The target is a DUF982 domain-containing protein from the Rhizobium/Agrobacterium group: MQTPWTKPVVVAVGEPPVETTVATTQGASWALIEDWPIEEGPALLRALAMCTGVLERKNKPDEARSAFVEAAREAGVLVSA

The starting binder is a nanobody: DVQLVESGGGLVQPGGSLRLSCVASGFTIRGHVMGWVRQAPGKGLEWVSYIIKSVFIRYADSVEGRFAISRDNAKNTLYLQMNRLKPEDTAVYYCAKEYSKNLPLNPENMEIAGQGTQVTVSS

Co-folded model of the target and the binder:
């Protein structure tokens, strides 16, 4: 459930933006829900679906990481991957 | 005080439609997983649907294709459009918010706080 990703992702989220290190699928899921700056987009949708799949044991954690990076790029909040 | 106030229920014939509303107070729904659960007479709670942001929506198999969840963050309000209603949809409907931050995407991670609204589908 909380298997760390092989490499963390850093995003800038919140008001004001704060650099947040995301290292697990659970952490990514909540980042996408709470303070994510956009409400829609294809990468956001895919990231939520991939995170769901990891939590349901249908996807590997690094697959959710990849989708999260693309969602962060889409939202303009990616700091480092 | 977290409060969820459901409305829009009623008595309707099979095949009919109803639109449920849920007004939240004490928190803003924008940063939360919101959803609907229902309780048929003599039964436990059954998850119906949830929505995350404007794009990620899941439904129970028994209602998919007939029900549509939506939210209006500016009005702090959640909606459930129910079409092609069947007698088995008869229940008290509650809106719900995520219970635990440890399970953000799990349908069982929904908690109620209101009194619900009765939907009765009868010929």
């Amino acid at each position: 459930m909380q298997t760390p990703w092989t490499k963390p992702v850093v995003v800038a989220v919140g008001e004001p933006p704060v650099e947040t290190t995301v290292a697990t699928t659970q952490g990514a899921s909540w980042a996408l829900i709470e303070d994510w700056p956009i409400e829609e987009g294809p990468a956001l949708l895919r990231a939520l679906a991939m995170c769901t799949g990891v939590l349901e044991r249908k996807n590997k954690p690094d697959e959710a990481r990849s989708a999260f990076v693309e969602a962060a790029r889409e939202a303009g909040v990616l700091v480092s991957a | 005080d977290v409060q969820l106030v459901e409305s829009g229920g009623g008595l309707v014939q099979p095949g009919g439609s109803l639109r449920l509303s849920c007004v939240a107070s004490g928190f803003t729904i924008r940063g939360h997983v919101m959803g609907w659960v229902r309780q048929a007479p003599g039964k436990g709670l059954e998850w119906v649907s949830y929505i995350i942001k404007s794009v990620f929506i899941r439904y129970a198999d028994s209602v998919e294709g007939r029900f549509a969840i939506s939210r209006d963050n500016a009005k702090n309000t959640l909606y459930l459009q129910m079409n092609r209603l069947k007698p088995e949809d008869t229940a008290v409907y509650y809106c719900a918010k995520e219970y635990s931050k440890n399970l953000p995407l799990n349908p069982e991670n929904m908690e109620i706080a209101g009194q619900g609204t009765q939907v009765t589908v009868s010929s």

The target's site is mostly helical. It offers nonpolar side chains such as W30, I33, L44, L45 and L48, polar Q26 and T52, and acidic E34, D35, E39, E40 and E56. Below, target residues are always called such, and all others belong to the binder. Numbering is sequential and follows no antibody scheme; CDR1, CDR2 and CDR3 are the nanobody's variable loops. Every structure and effect here is predicted, and none is measured.

Problem: Step 1 makes N102E in CDR3. What does an added negative charge do?

Solution: It is predicted to be neutral. Asparagine and glutamate both merely graze target Q26, so there seems little to gain or lose. The starting design remains the running best.

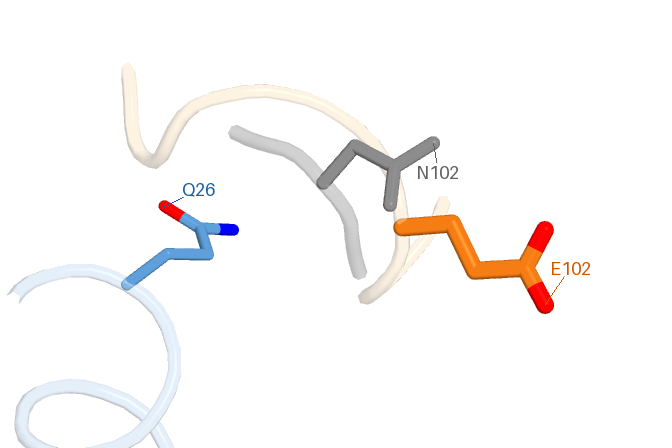
N102E near target Q26, with the old side chain in gray, the new one in orange and the target in blue. Only one of the repeated predictions is pictured each time, with dashes for its possible hydrogen bonds; some don't hold up in repeat predictions, and the text doesn't count them.

Problem: Step 2 makes K53V in CDR2. How does a short, nonpolar side chain fare?

Solution: Predicted affinity is lower. K53 forms a salt bridge with target E39, hydrogen bonds to the backbone of target I33 and W36, and lies against target I33, E39 and L44. Valine only rests on target E39, apparently lacking the reach and charge for the rest.

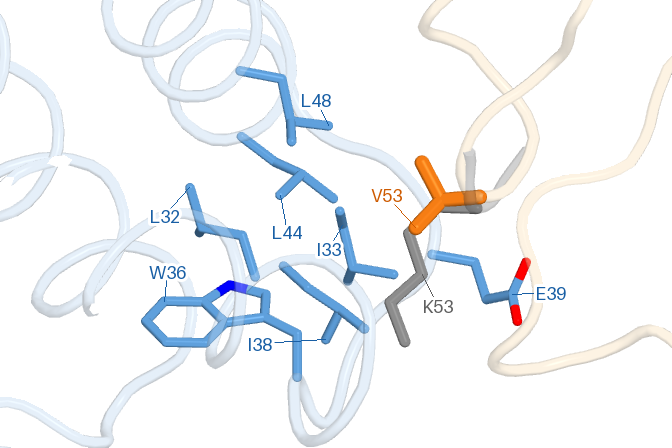
K53V among target I33, W36, E39 and L44.

Problem: Step 3 pairs R58S, just after CDR2, with P104I in CDR3. What follows?

Solution: The pair is predicted to be harmful. I104 gains contact with target L55, while S58 gives up arginine's light touch on target T52 and E56. Either mutation could be responsible, and neither is kept.

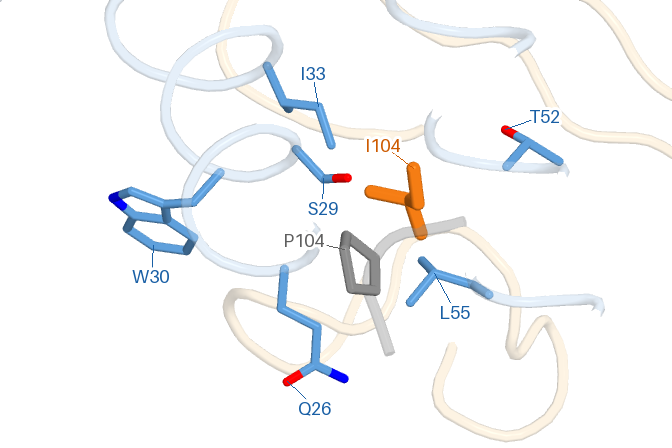
P104I with target Q26, S29, W30 and L55.

Problem: Step 4 makes F56Y in CDR2. Does an extra hydroxyl matter?

Solution: Predicted affinity is about the same. Both rings lie against target L45, L48, A49 and T52, and the hydroxyl adds no hydrogen bond to the target. The running best keeps F56.

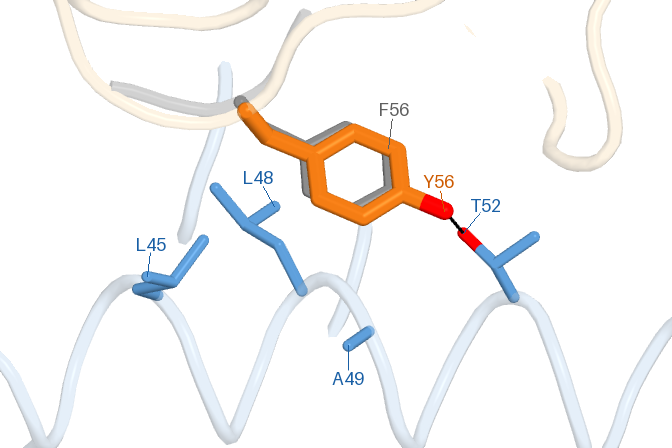
F56Y against target L45, L48, A49 and T52.

Problem: Step 5 makes G31R in CDR1. What happens when glycine gives way to a long, charged residue?

Solution: The mutation is predicted to be beneficial. Glycine hardly reaches target W30, I33 and E34. Arginine forms a salt bridge with target D35, lies along target E34 and hydrogen bonds to its backbone. Engaging this acidic patch seems to outweigh K53's lost contacts with target W36 and L44. R31 joins the running best.

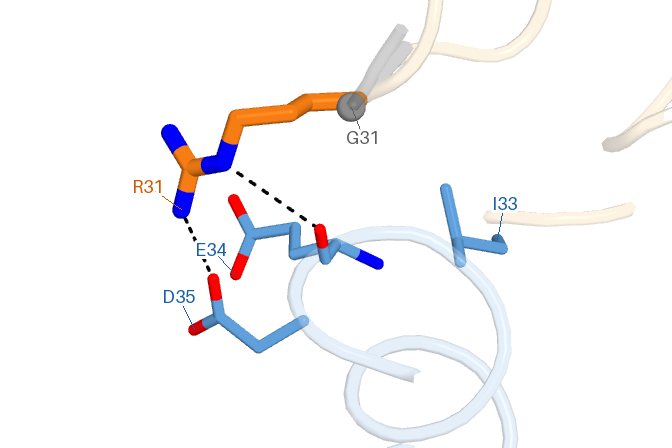
G31R beside target I33, E34 and D35.

Problem: Step 6 combines I52V in CDR2 with Y99W in CDR3. How does the pair compare?

Solution: Predicted affinity is higher, and both are carried forward. V52 touches target I33 and L48 as isoleucine does, and neither residue at 99 has a lasting target contact. Elsewhere, S54 gains hydrogen bonds to target E39 and V33 settles against target I33, while F56 leaves target T52. The loops may sit better, but neither mutation can be credited alone.

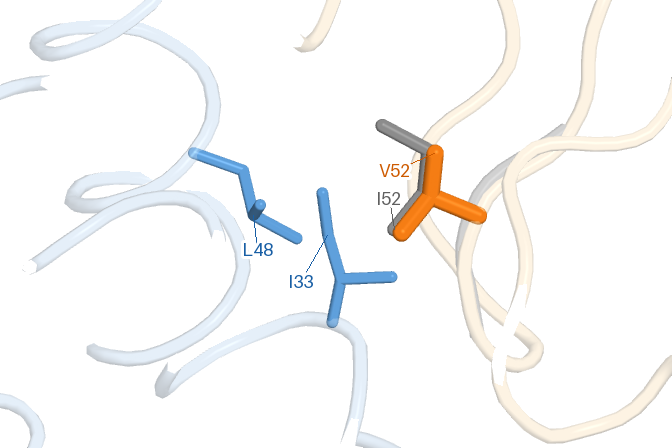
I52V against target I33 and L48.

Problem: Step 7 makes S100I in CDR3. What does more nonpolar bulk do here?

Solution: It is predicted to be deleterious. Both residues only brush target W30, so direct contacts do not explain the result. Although F56 regains target T52, S54 loses its new hydrogen bonds to target E39, suggesting an indirect effect. S100 stays.

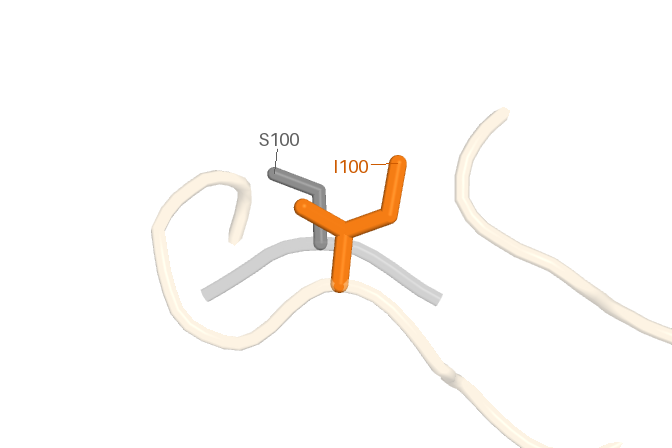
S100I, with no target residue close enough to draw.

Problem: Step 8 makes F56Y again, now alongside R31, V52 and W99. What is the result?

Solution: This time it is predicted to be helpful, and Y56 enters the running best. The ring still covers target L45, L48 and A49, but tyrosine now hydrogen bonds to target T52, and V55 gains contact with target L44. The intervening mutations probably position the ring differently: the same substitution can have different value in different backgrounds.

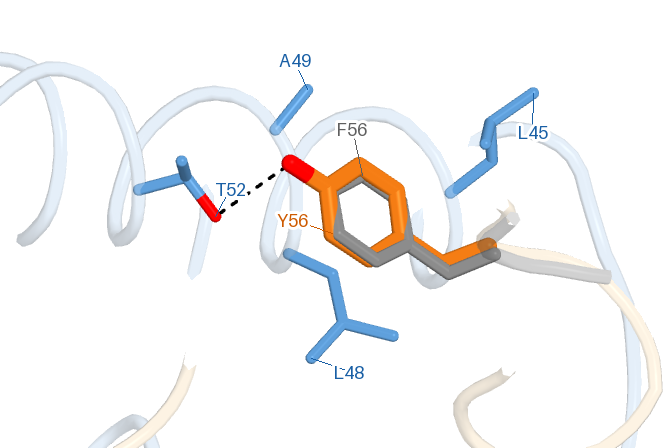
F56Y beside target L45, L48, A49 and T52.

Problem: Step 9 joins the reversal V52I to K101L in CDR3. Which way does the prediction move?

Solution: Predicted affinity is far lower. Position 52 keeps its partners. L101 still touches target W30, but loses lysine's salt bridge to target E34 and its backbone hydrogen bonds to target Q26 and W30. S54 and Y56 also lose hydrogen bonds, though N102 gains one to target Q26. The contacts point toward K101L, but this pair cannot establish that.

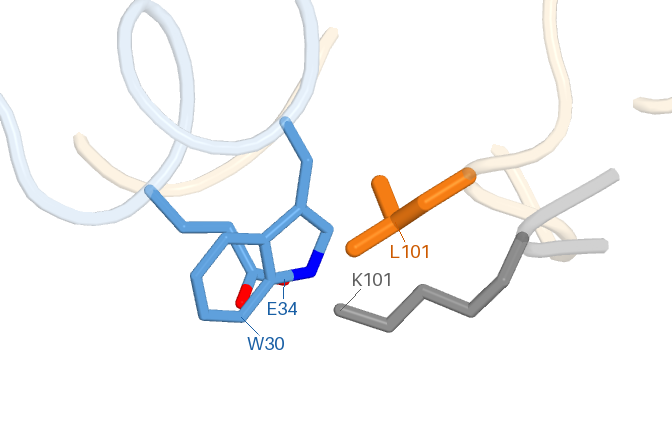
K101L with target W30 and E34.

Problem: Step 10 makes R31K and Y56M. How do another cation and a flexible nonpolar chain perform?

Solution: Together they are predicted to be very harmful. K31 keeps the charge but loses the salt bridge to target D35. M56 retains target L45 and L48, yet loses target A49 and the hydrogen bond to target T52. S54 again sheds hydrogen bonds to target E39. Shape seems to matter as well as chemical class, though the cost cannot be divided between the mutations.

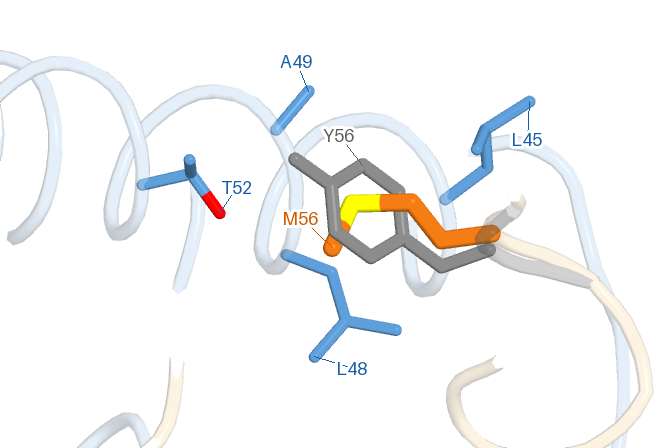
Y56M with target L45, L48, A49 and T52.

Problem: Step 11 makes K53M and R58N. What comes of removing two positive charges?

Solution: This is predicted to be strongly deleterious. In the running best, K53 pairs with target E39, and R58 now rests on target T52 and pairs with target E56. Losing both salt bridges is a plausible cause, but the mutant cannot be placed reliably on the target, so its contacts are unknown.

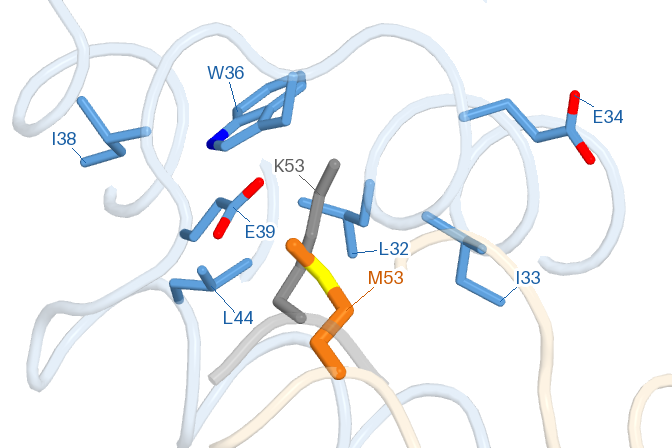
K53M with target I33, W36, E39 and L44.

Problem: Step 12 makes K101L alone. How does it behave with V52 in place?

Solution: Predicted affinity is again much lower, so K101L needs no second mutation to do harm. Leucine keeps contact with target W30 but loses the salt bridge to target E34 and the backbone hydrogen bonds, and S54 loses bonds to target E39. Lysine probably suits this spot because its carbon chain can lie on tryptophan while its tip reaches an acid.

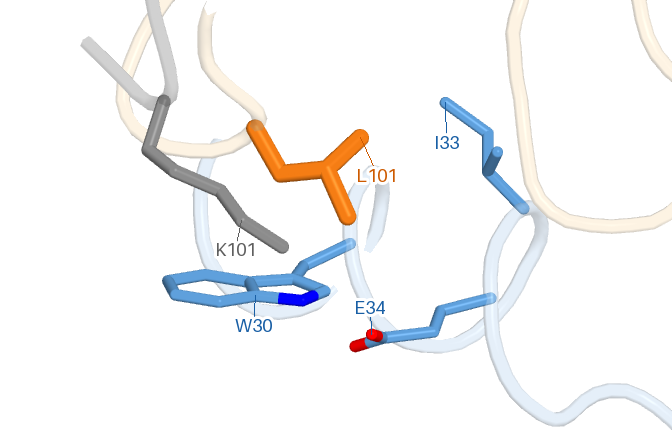
K101L near target W30, I33 and E34.

Problem: Step 13 makes S100T. What is the effect of one more methyl group?

Solution: It is predicted to be very harmful. Threonine, like serine, scarcely meets target W30, which leaves the size of the effect unexplained. Elsewhere, S54 loses a backbone hydrogen bond to target E39, R58 leaves target T52 and L105 leaves target C51. Threonine and isoleucine both branch next to the backbone, which may disturb the shape of CDR3.

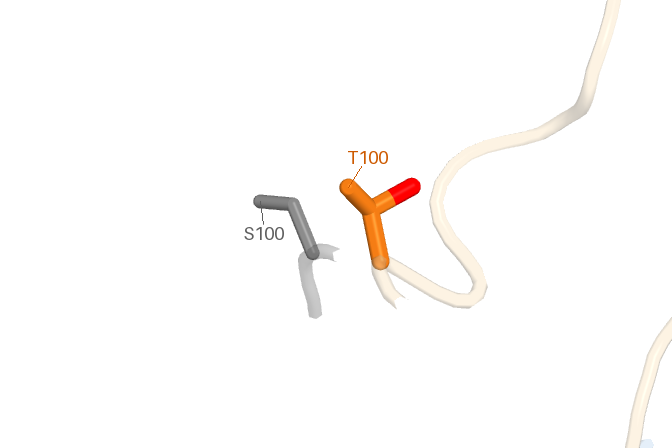
S100T, with no target residue near enough to show.

Problem: Step 14 combines V55H in CDR2 with R58N. How do these polar replacements fare?

Solution: Predicted affinity is lower. H55 gains a hydrogen bond to target E40 and stays against target E40 and L45, but loses valine's contact with target L44. N58 lets go of target T52 and E56, and K53 and S54 lose contacts too. The new hydrogen bond apparently cannot repay these combined losses.

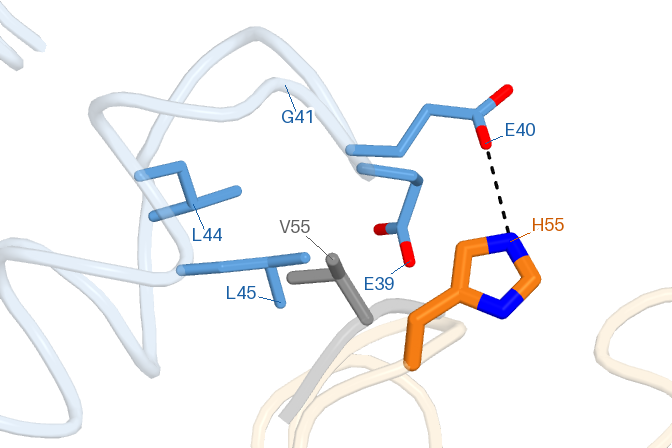
V55H among target E39, E40, L44 and L45.

Problem: Step 15 makes L105P in CDR3. What does proline do to the design?

Solution: The mutation is predicted to be highly deleterious. Leucine sits against target C51 and T52, whereas proline has no stable partner. R58 also loses target T52 and E56, and V52 loses target I33, despite gains at R31, K101 and N102. Both shorter reach and a constrained backbone may contribute.

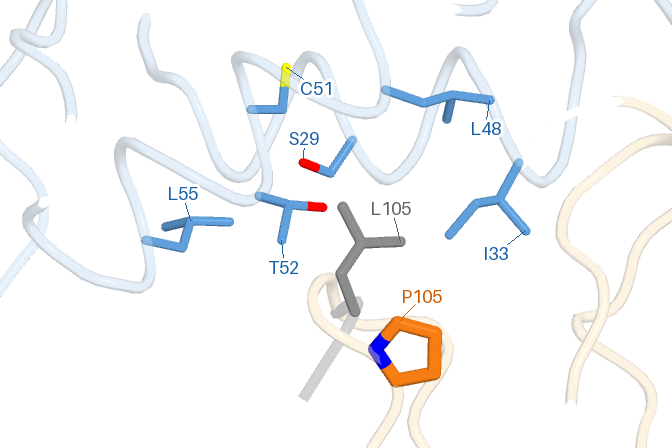
L105P with target L48, C51, T52 and L55.

Problem: Step 16 makes K101F. How does an aromatic ring compare with lysine?

Solution: Predicted affinity is far lower. Like leucine, phenylalanine touches target W30 but lacks the salt bridge to target E34 and the backbone hydrogen bonds to target Q26 and W30. S54 again loses bonds to target E39. Nonpolar contact alone appears insufficient here.

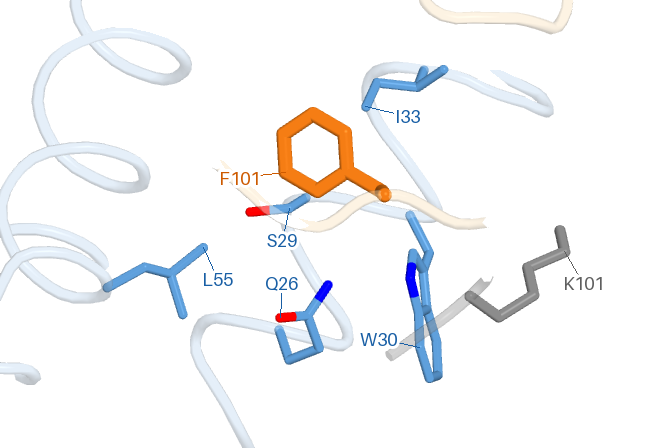
K101F, with the old binder laid onto the new pose, near target Q26, S29, W30 and I33.

Problem: Step 17 makes V55T and L105I. What happens when side-chain size is roughly preserved?

Solution: The pair is predicted to be harmful. T55 keeps valine's partners but brings a hydroxyl toward target L44 and L45. I105 touches target W30 in place of target C51 and T52. R30 and R31 gain bonds to target E34, while V33 leaves target I33 and Y56 loses its hydrogen bond to target T52. Polarity at 55, branching at 105 or both may be responsible.

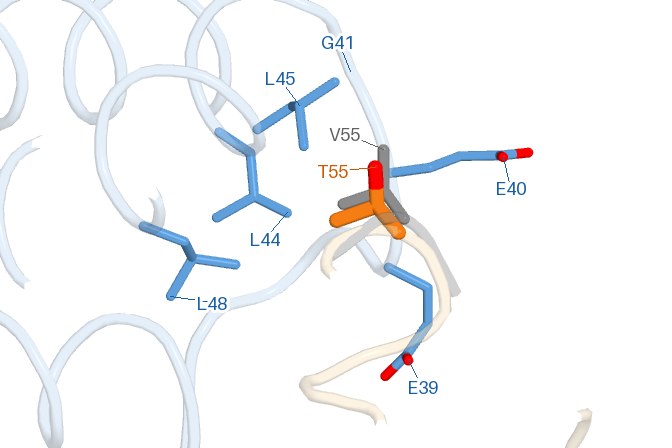
V55T beside target E40, L44 and L45.

Problem: Step 18 pairs Y50T, just before CDR2, with K53W. What comes of removing one aromatic residue and adding another?

Solution: Predicted affinity is much lower. T50 loses only a faint contact with target T52. W53 lies against target W36, E39 and L44 and hydrogen bonds to the backbone of target L32, but cannot form lysine's salt bridge. R31 also loses its salt bridge to target D35, and V52 and S54 lose contacts. This fits a need for charge at 53, although Y50T may share the cost.

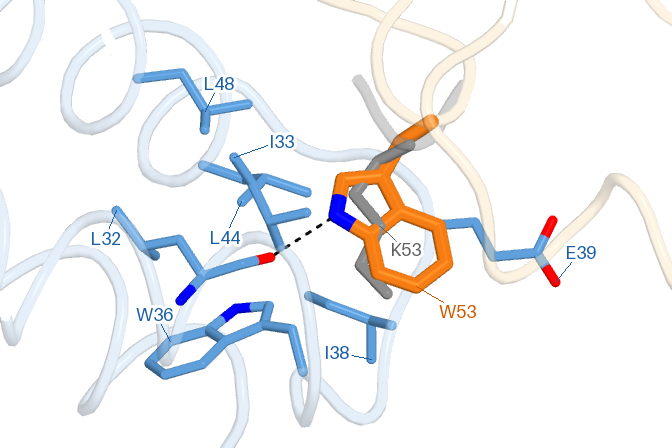
K53W among target L32, W36, E39 and L44.

The overall best is the design from step 8, carrying G31R, I52V, F56Y and Y99W. Its predicted affinity is far higher than that of the start, and its interface is modelled with confidence.

Its sequence is: DVQLVESGGGLVQPGGSLRLSCVASGFTIRRHVMGWVRQAPGKGLEWVSYIVKSVYIRYADSVEGRFAISRDNAKNTLYLQMNRLKPEDTAVYYCAKEWSKNLPLNPENMEIAGQGTQVTVSS

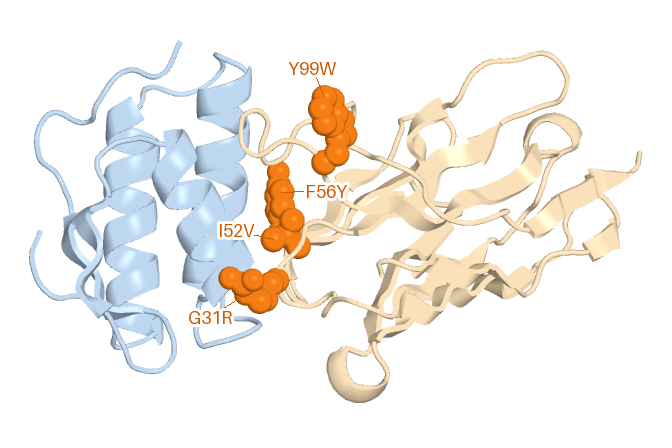
The whole final complex, with the target in pale blue, the binder in pale orange and the side chains that differ from the start as orange spheres.

Against this target, the predictions favor positive charges that reach the site's acids: R31 for target D35, K53 and framework R71 for target E39, R58 for target E56, and K101 for target E34. Single mutations support R31, K53 and K101, whereas R58 changes only in pairs and R71 is untested.

They also favor fitted nonpolar contacts, with V33 and V52 on target I33, V55 on target L44 and L45, and L105 on target C51 and T52, while E98 and P104 lie against target W30. Position 56 suits an aromatic ring over target L45, L48 and A49, with tyrosine preferred when it can hydrogen bond to target T52. The hydrogen bonds from S54 to target E39 look worth preserving, since many poorer variants lose some of them.

The predictions disfavor nonpolar replacements for K53 or K101, proline at 105, and isoleucine or threonine at 100, where serine is preferred even though it hardly touches the target.